Antibody design against a bacterial Mrr-like domain

This site asks an antibody to bind a surface crowded with arginines, spread over helices and loops. Each arginine offers a positive charge, hydrogen bond donors and a long side chain to lie against, and burying one without suitable partners is costly. The target is a bacterial restriction system Mrr-like N-terminal domain-containing protein. All structures and binding outcomes here come from computational prediction, not measurement.

Target sequence: MYPAYEEIQKPFLKEIIRRGGRTRPSDRNENGLSMYDALADYFNLSKEAREMTIYENGKARFKWHNMVRWVRNDCRKNGYLVSPSRHGIWEISEYGKRICK

Starting antibody Fv: VH: EVQLQESGPSLVKPSQTLSLTCSVTGDSVAKYYWSWIRKFPGNKLEYMGYINYRGNPVYHPSLKSRISITRDTSKNQYYLQLNSVTTEDTATYYCASEDMDVWGAGTTVTVSS VL: DIVLTQSPATLSVTPGDSVSLSCRASQSVYDDLHWYQQKSHESPRLLIKYANQLESGIPSRFSGSGSGTDFTLSINSVETEDFGMYFCQQSDEEIFTFGGGTKLEIK

Modelled complex:
């Protein structure tokens, strides 16, 4: 159903690289896809998996979006993304580029 | 030094389209993300959306059916259009830079008959 | 939308008092929380970025703390120029949201 968190990291970083190294998550790539949809396509997530909803403090949000945001945070902590981030922007660091080859 | 200045009408009739311009000086509108924000009477702020460095916008979901954000790189400007306005759209409208650290002075728009 | 709840709604103080303003998020926003001041007839002014980083040109009496869901703006020894509205804003999601504000006013 969902990939493991560690499986998401490299495709996540590579997608940012494909976008020129910086993106807001809803920015559309060349195929018209957000970060969430591009990664969901990469992992062949079903419509049900993409729309599965979780609740936090009484607010609903997509489980897939939450999983990708956790990966983003881990990448920041590990130095693969620029930290602190520019407002709303996911930006790959030089170290992050190197681990993607 | 980046500067932003809003311009447009101060009065718009209900059901019409509100159109605002943000003029950017000190850097290129084509290089960064640029935002529109409004402040309602009662001091509530709403982020309306942005236009990215490739000219593609992203909108607040509640406005998506009637908002348009565009740009003209040759004039170094970006624009807000809000269709089918009601009195609830009366607000001070601001444009703001990518990091939200530079704001225009704001332009107050009243929607009334 | 990520809801930011600020408290108190109004805070009445005498210049020289030290105060704390609260912002609570409906879900974790990590450290992507910023604080603005808005005085009457002015545009918002960025004070604190990323929970605790003082913006250039902002007096050192302002400070921020917190992470995740609970954030605090502190003003040590309030000056008369500090009265006005204070807003928190999250940038964890690209459709940013603002708190409802805290009005800091003279007692």
């Amino acid at each position: 159903m969902y990939p493991a968190y560690e499986e998401i990291q490299k495709p996540f970083l590579k997608e940012i690289i494909r976008r020129g190294g910086r993106t807001r998550p809803s920015d559309r790539n060349e195929n018209g896809l957000s970060m969430y949809d591009a990664l969901a396509d990469y992992f062949n997530l079903s419509k049900e998996a993409r729309e599965m909803t979780i609740y936090e403090n009484g607010k609903a949000r997509f489980k897939w979006h939450n999983m990708v945001r956790w990966v983003r945070n881990d990448c920041r902590k590990n130095g693969y993304l620029v930290s602190p981030s520019r407002h709303g922007i996911w930006e790959i660091s030089e170290y992050g580029k190197r681990i993607c080859k | 030094e980046v500067q932003l200045q809003e311009s447009g009408p101060s009065l718009v009739k209900p059901s019409q389209t509100l159109s605002l311009t943000c003029s950017v000086t000190g850097d290129s509108v084509a290089k960064y993300y640029w935002s529109w924000i409004r402040k309602f009477p009662g001091n509530k702020l709403e982020y309306m959306g942005y236009i990215n460095y490739r000219g593609n916008p992203v909108y607040h979901p509640s406005l998506k059916s009637r908002i348009s954000i565009t740009r003209d790189t040759s004039k170094n400007q970006y624009y807000l259009q809000l269709n089918s306005v009601t009195t609830e759209d009366t607000a001070t409208y601001y444009c703001a830079s990518e990091d939200m650290d530079v704001w225009g002075a704001g332009t107050t728009v009243t929607v009334s008959s | 939308d990520i809801v930011l709840t600020q408290s108190p709604a109004t805070l009445s103080v005498t210049p020289g008092d030290s105060v704390s303003l609260s912002c609570r998020a409906s879900q974790s926003v990590y450290d992507d929380l910023h604080w603005y001041q808005q005085k009457s007839h002015e545009s918002p002014r960025l004070l604190i970025k990323y929970a605790n980083q003082l913006e250039s040109g902002i007096p050192s009496r302002f400070s921020g703390s917190g992470s995740g869901t609970d954030f605090t703006l502190s003003i040590n020894s309030v000056e008369t120029e500090d009265f006005g509205m204070y807003f928190c804003q999250q940038s964890d999601e690209e459709i940013f949201t603002f708190g409802g504000g805290t009005k800091l006013e003279i007692k």

Numbering runs sequentially along each chain. H: and L: mark the antibody's heavy and light chains, and target residues have no prefix. Each candidate is built on and compared with the reference, the best design so far.

The first candidate substitutes Y to F at position L:30 in CDR-L1, where the tyrosine rests against N73. The result is a predicted gain, and it becomes the reference. Phenylalanine contacts R69 and W70 as well as N73, which suggests that the ring settles against this helix more easily without a hydroxyl to accommodate.

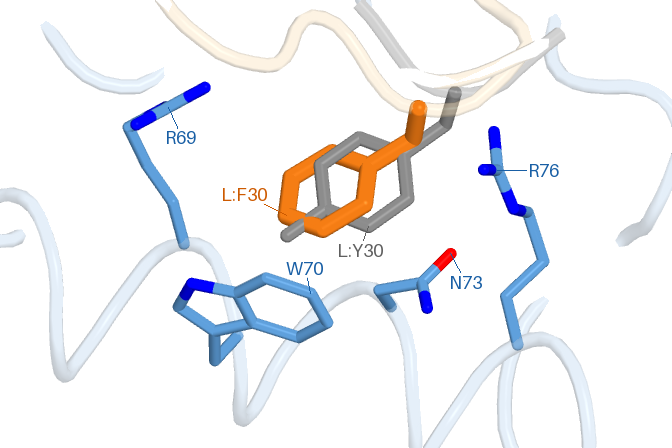
Y to F at position L:30 beside R69, W70, N73 and R76, with the old side chain gray, the new one orange and target residues blue. These views use one predicted model apiece and draw its polar contacts as dashes; the text counts only contacts that most of the models share.

In CDR-L3, E to D at position L:93 comes with I to P at position L:95. The glutamate only grazes R69, and the isoleucine has no lasting target contact. The pair is predicted to be helpful, and both are kept. Aspartate lies against R69 and hydrogen bonds to Y36. Proline makes no steady contact but may stiffen the loop; this candidate cannot separate their contributions.

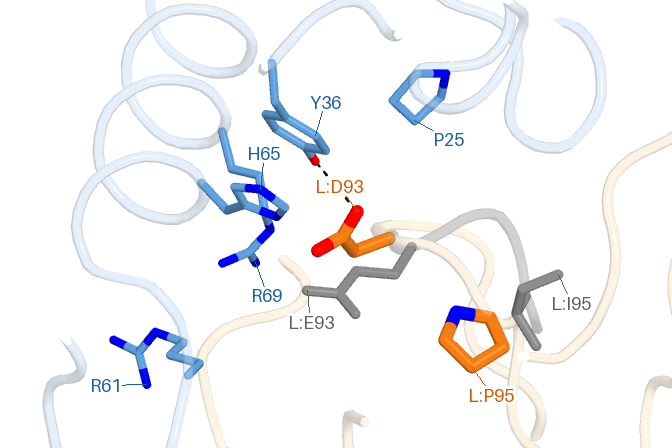
E to D at position L:93 and I to P at position L:95, with P25, Y36, R61 and R69.

Next is E to D at position H:98 in CDR-H3. The glutamate forms salt bridges with R22 and R86, contacts I89 and hydrogen bonds to R24 through its backbone. A large predicted loss follows. Aspartate retains R86 and the backbone bond but loses R22 and I89, so it is probably too short to span the arginines.

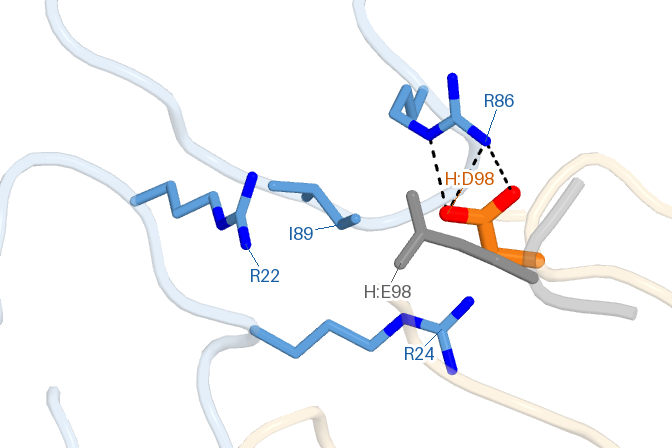
E to D at position H:98, with R22, R24, R86 and I89.

Y to R at position H:33 is paired with Y to V at position H:50. Both tyrosines lie against R24 and hydrogen bond to D27, while H:Y33 also touches I89 and bonds to the R24 backbone. This candidate is far inferior by the score, and no reliable bound structure emerges. Removing both rings and adding positive charge near R24 are plausible causes, though neither substitution can be singled out.

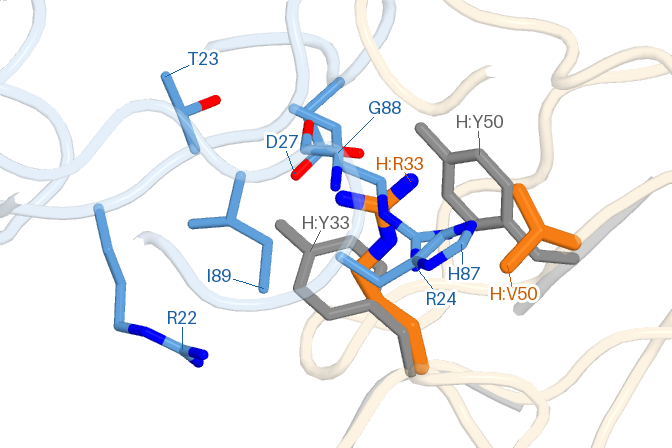
Y to R at position H:33 and Y to V at position H:50, overlaid on the reference pose near R24, D27 and I89.

K to E at position H:31 reverses the charge of a CDR-H1 residue with no stable target contact. The substitution is predicted to strengthen binding and is carried forward. Glutamate only brushes R22, so direct contact explains little; a better charge match to the basic surface is the likelier reason.

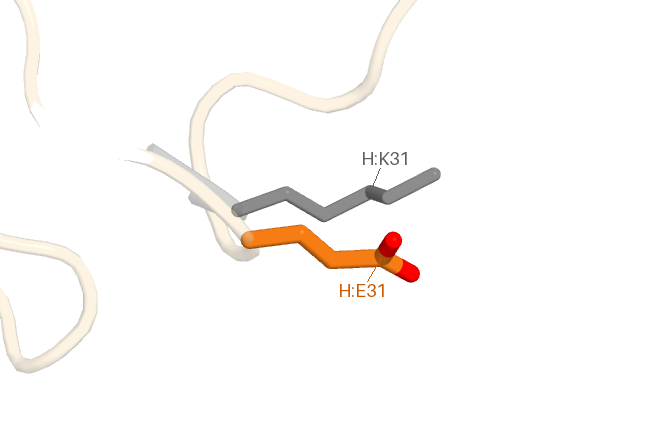
K to E at position H:31, with no target residue close enough to draw.

D to E at position L:93 lengthens the acid that rests against R69. The predicted outcome is essentially unchanged, and aspartate stays. Glutamate forms salt bridges with R61 and R69 to no net benefit, perhaps because the cost of shedding water offsets them.

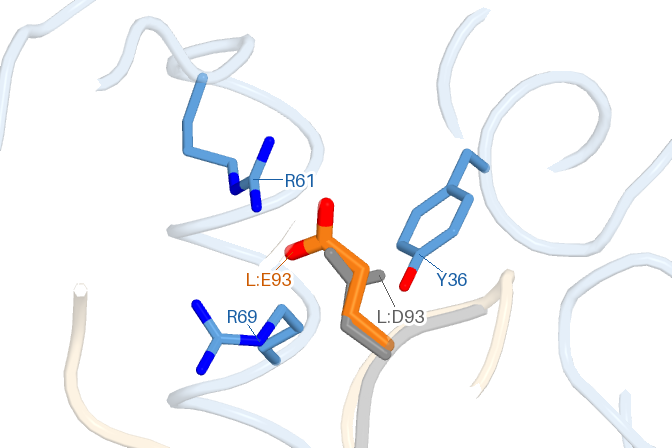
D to E at position L:93, with Y36, R61 and R69.

H to N at position L:34 replaces a CDR-L1 histidine that leans on target H87. This is expected to help, and the reference takes it up. Asparagine has little contact with H87, but L:Q89 now fits against that ring. L:Y50 trades a hydrogen bond to the S85 backbone for one to S83, and H:D99 loses its backbone bond to H87. The smaller residue may let its neighbors settle more comfortably.

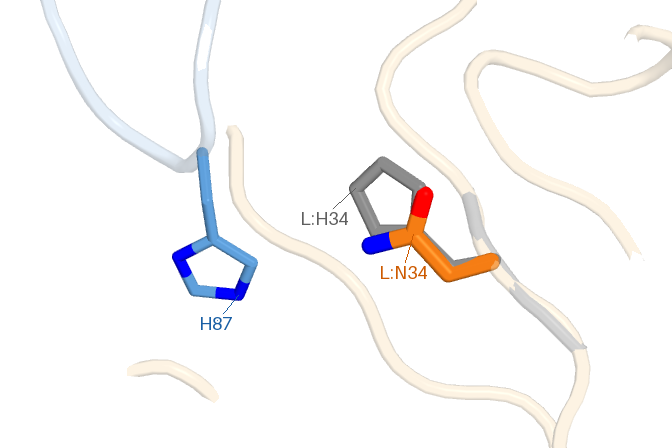
H to N at position L:34, with H87.

F to L at position L:30 replaces the ring touching R69, W70 and N73 with a branched chain. Binding is predicted to weaken sharply. Leucine reaches only N73, suggesting that this patch needs a flat aromatic face as well as hydrophobicity.

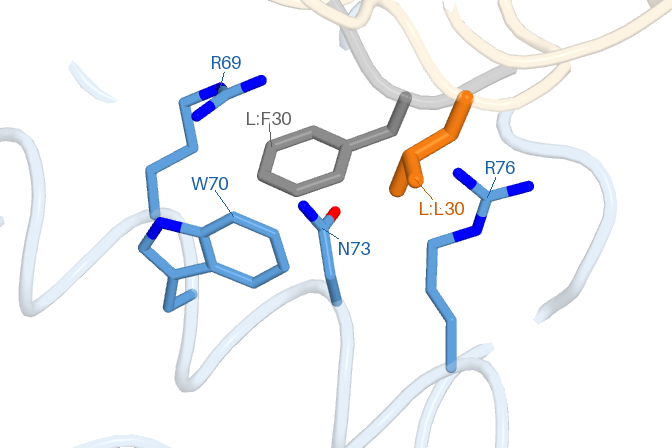
F to L at position L:30, with R69, W70, N73 and R76.

E to I at position L:94 alters a CDR-L3 glutamate that lies along P25 and S26 and hydrogen bonds to S26. The model predicts a large loss. Isoleucine merely touches S26, and the salt bridges from L:D32 to R76 and L:D92 to R72 disappear, although L:D31 gains one to R76. Losing the polar anchor may shift the light chain's fit.

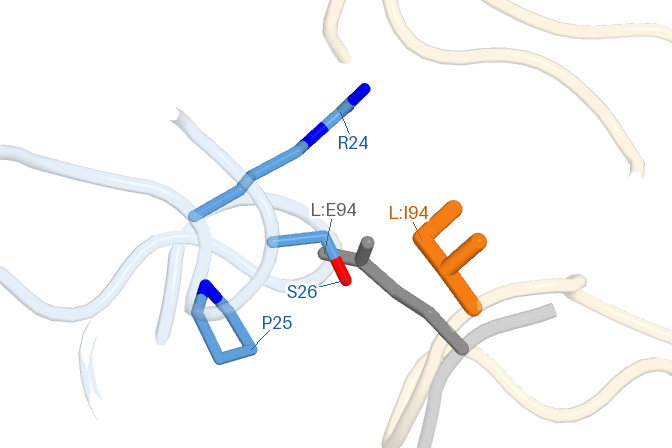
E to I at position L:94, with R24, P25 and S26.

In CDR-H2, Y to W at position H:53 enlarges a residue that contacts R22 and hydrogen bonds to the backbones of R19 and R22. It is predicted to be harmless but no better, so tyrosine remains. Tryptophan holds no steady contact, implying that the tyrosine's interactions add little.

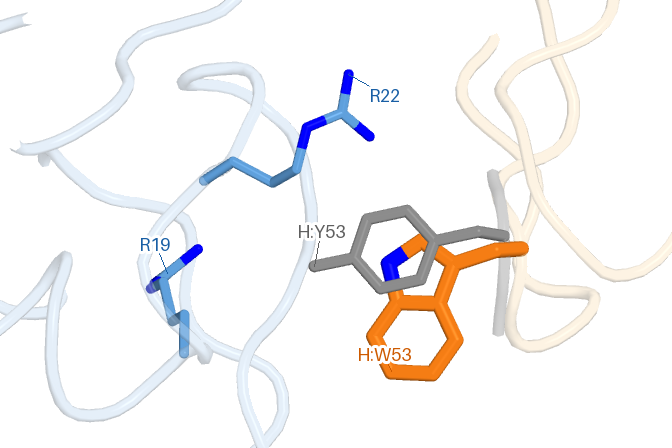
Y to W at position H:53, with R19 and R22.

D to E at position L:93 returns, now with L:N34 present and the aspartate still against R69. The candidate is level with the reference by the score and is not kept. Glutamate touches R69 and forms a salt bridge with it, but either acid appears adequate.

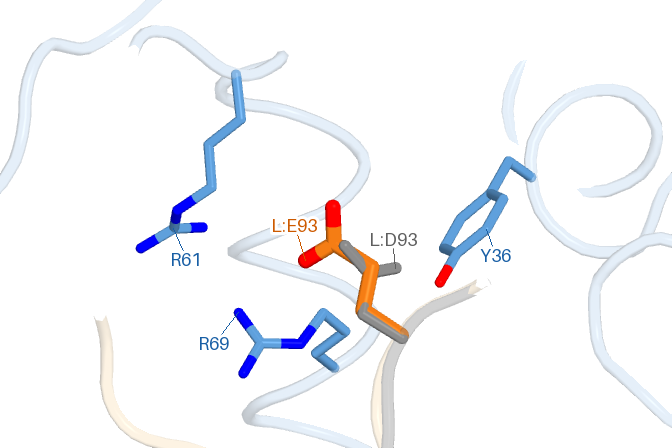
D to E at position L:93, shown with Y36, R61 and R69.

Another candidate combines Y to Q at position H:33 with D to T at position H:99. The tyrosine engages R24, D27 and I89, and the aspartate forms a salt bridge with R86. Together they are predicted to be very harmful, and the model cannot place the antibody with confidence. The missing ring, the missing charge or both could be responsible.

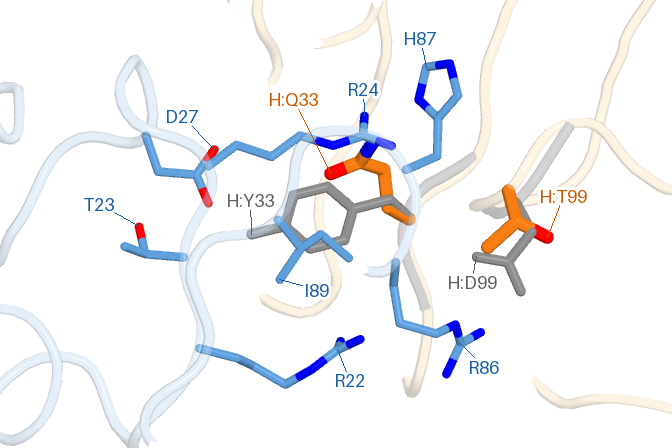
Y to Q at position H:33 and D to T at position H:99, overlaid on the reference pose near R24, D27, R86 and I89.

F to Y at position L:30 restores the starting residue where phenylalanine meets R69, W70 and N73. This is expected to hurt badly. Tyrosine again touches only N73, while L:Q89 loses its hold on H87 and H:E98 its backbone bond to R24. The hydroxyl seems to disturb the fit well beyond its own position.

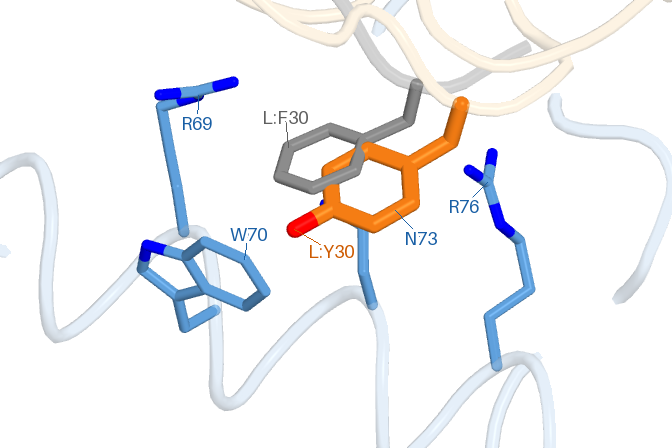
F to Y at position L:30, with R69, W70, N73 and R76.

Y to I at position H:50 accompanies F to S at position L:30. The tyrosine contacts R24 and D27, and the phenylalanine covers R69, W70 and N73. The predicted loss is large, and the binding geometry is uncertain. Separate parts of the interface each lose a ring, so the blame cannot be divided.

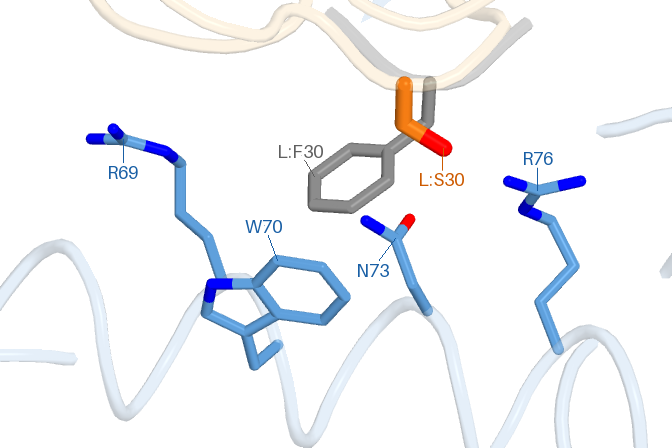
F to S at position L:30, with R69, W70, N73 and R76.

Y to H at position H:32 changes a CDR-H1 residue that only skims R86. Predicted binding hardly moves, and the reference stands. Histidine makes no persistent contact, consistent with a peripheral position.

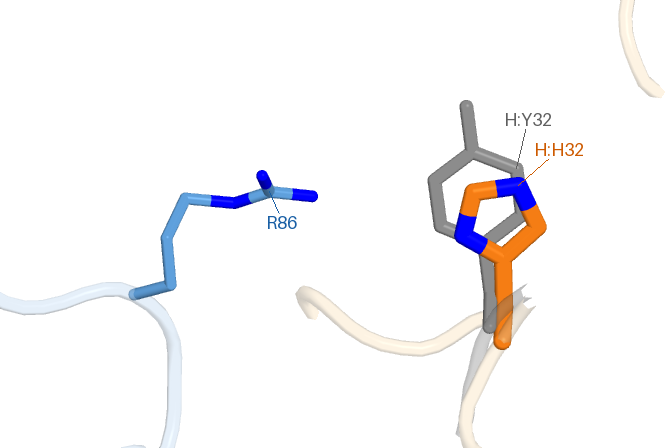
Y to H at position H:32, with R86.

E to D at position H:31 is combined with Y to D at position H:33. The glutamate has no steady contact, while the tyrosine engages R24, D27 and I89. By the score, the candidate is much inferior. H:D31 also stays clear of the target. H:D33 forms salt bridges with R22 and R24 but loses I89 and sits near the like charge of D27. That makes H:33 the likelier cause, though it is not tested alone.

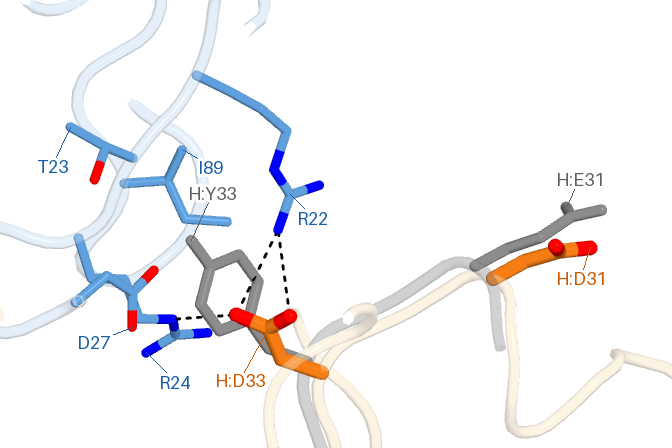
E to D at position H:31 and Y to D at position H:33, with R22, R24, D27 and I89.

Y to Q at position H:50 changes only the CDR-H2 tyrosine that flanks R24 and hydrogen bonds to D27. It is predicted to weaken binding greatly. Glutamine touches and hydrogen bonds to R24 but loses D27. The tyrosine's ring and hydroxyl probably serve both partners in a way an amide cannot.

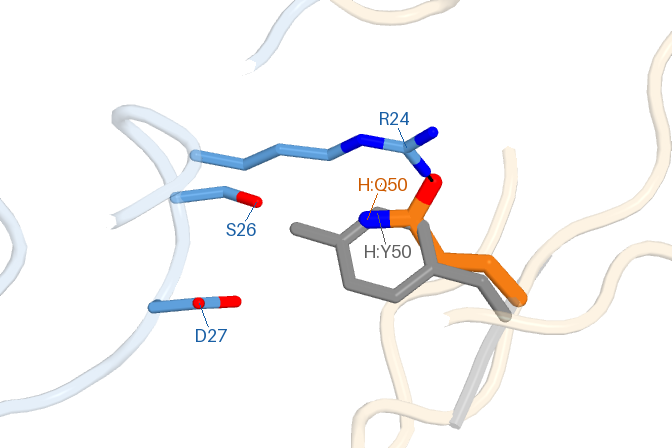
Y to Q at position H:50, with R24, S26 and D27.

V to N at position H:58 comes with F to Y at position L:30. The valine rests on S26, and the phenylalanine on R69, W70 and N73. The pair gives a large predicted loss. Asparagine scarcely reaches S26, and tyrosine keeps only N73. Because the L:30 substitution alone produces a large predicted loss, the effect at H:58 remains unknown.

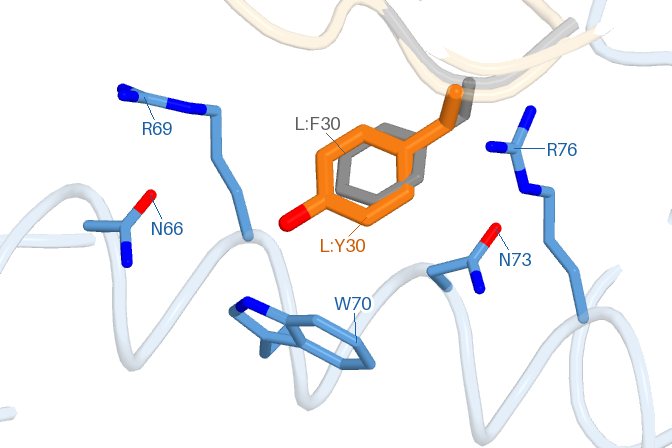
F to Y at position L:30, with N66, R69, W70, N73 and R76.

The best design overall is the reference established by H to N at position L:34, which also carries L:F30, L:D93, L:P95 and H:E31. It is far superior to the start by the score, and its interface is predicted with confidence.

Final antibody Fv: VH: EVQLQESGPSLVKPSQTLSLTCSVTGDSVAEYYWSWIRKFPGNKLEYMGYINYRGNPVYHPSLKSRISITRDTSKNQYYLQLNSVTTEDTATYYCASEDMDVWGAGTTVTVSS VL: DIVLTQSPATLSVTPGDSVSLSCRASQSVFDDLNWYQQKSHESPRLLIKYANQLESGIPSRFSGSGSGTDFTLSINSVETEDFGMYFCQQSDDEPFTFGGGTKLEIK

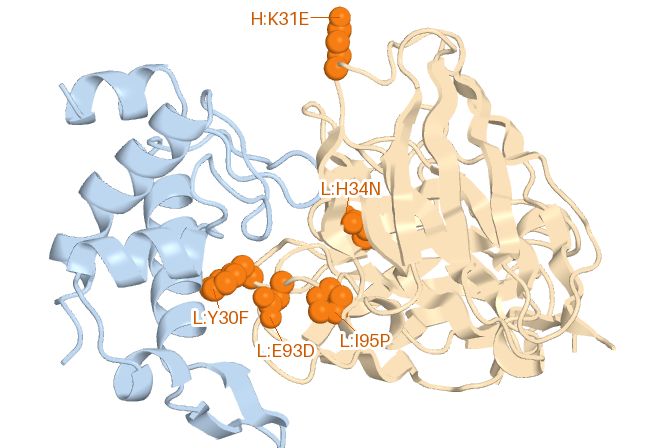
The final complex, with the target pale blue, the antibody pale orange and side chains that differ from the start as orange spheres.

The predictions favor a binder that combines well-placed acids with specific aromatic rings. They call for phenylalanine at L:30 against R69, W70 and N73, and tyrosine at H:50 beside R24 and D27. Tyrosine at H:33 also looks important, although it is only ever replaced alongside another residue. Glutamate suits H:98, where it spans R22 and R86, and L:94, where it bonds to S26. H:D99, L:D32 and L:D92 supply further modelled salt bridges but are not tested individually. Asparagine is favored over histidine at L:34 near H87, and glutamate over lysine at H:31. Either acid serves at L:93, and H:32 and H:53 tolerate the ring swaps tried. The predictions argue against tyrosine or leucine at L:30, a shorter acid at H:98, isoleucine at L:94, and giving up the rings around R24, even in exchange for new salt bridges.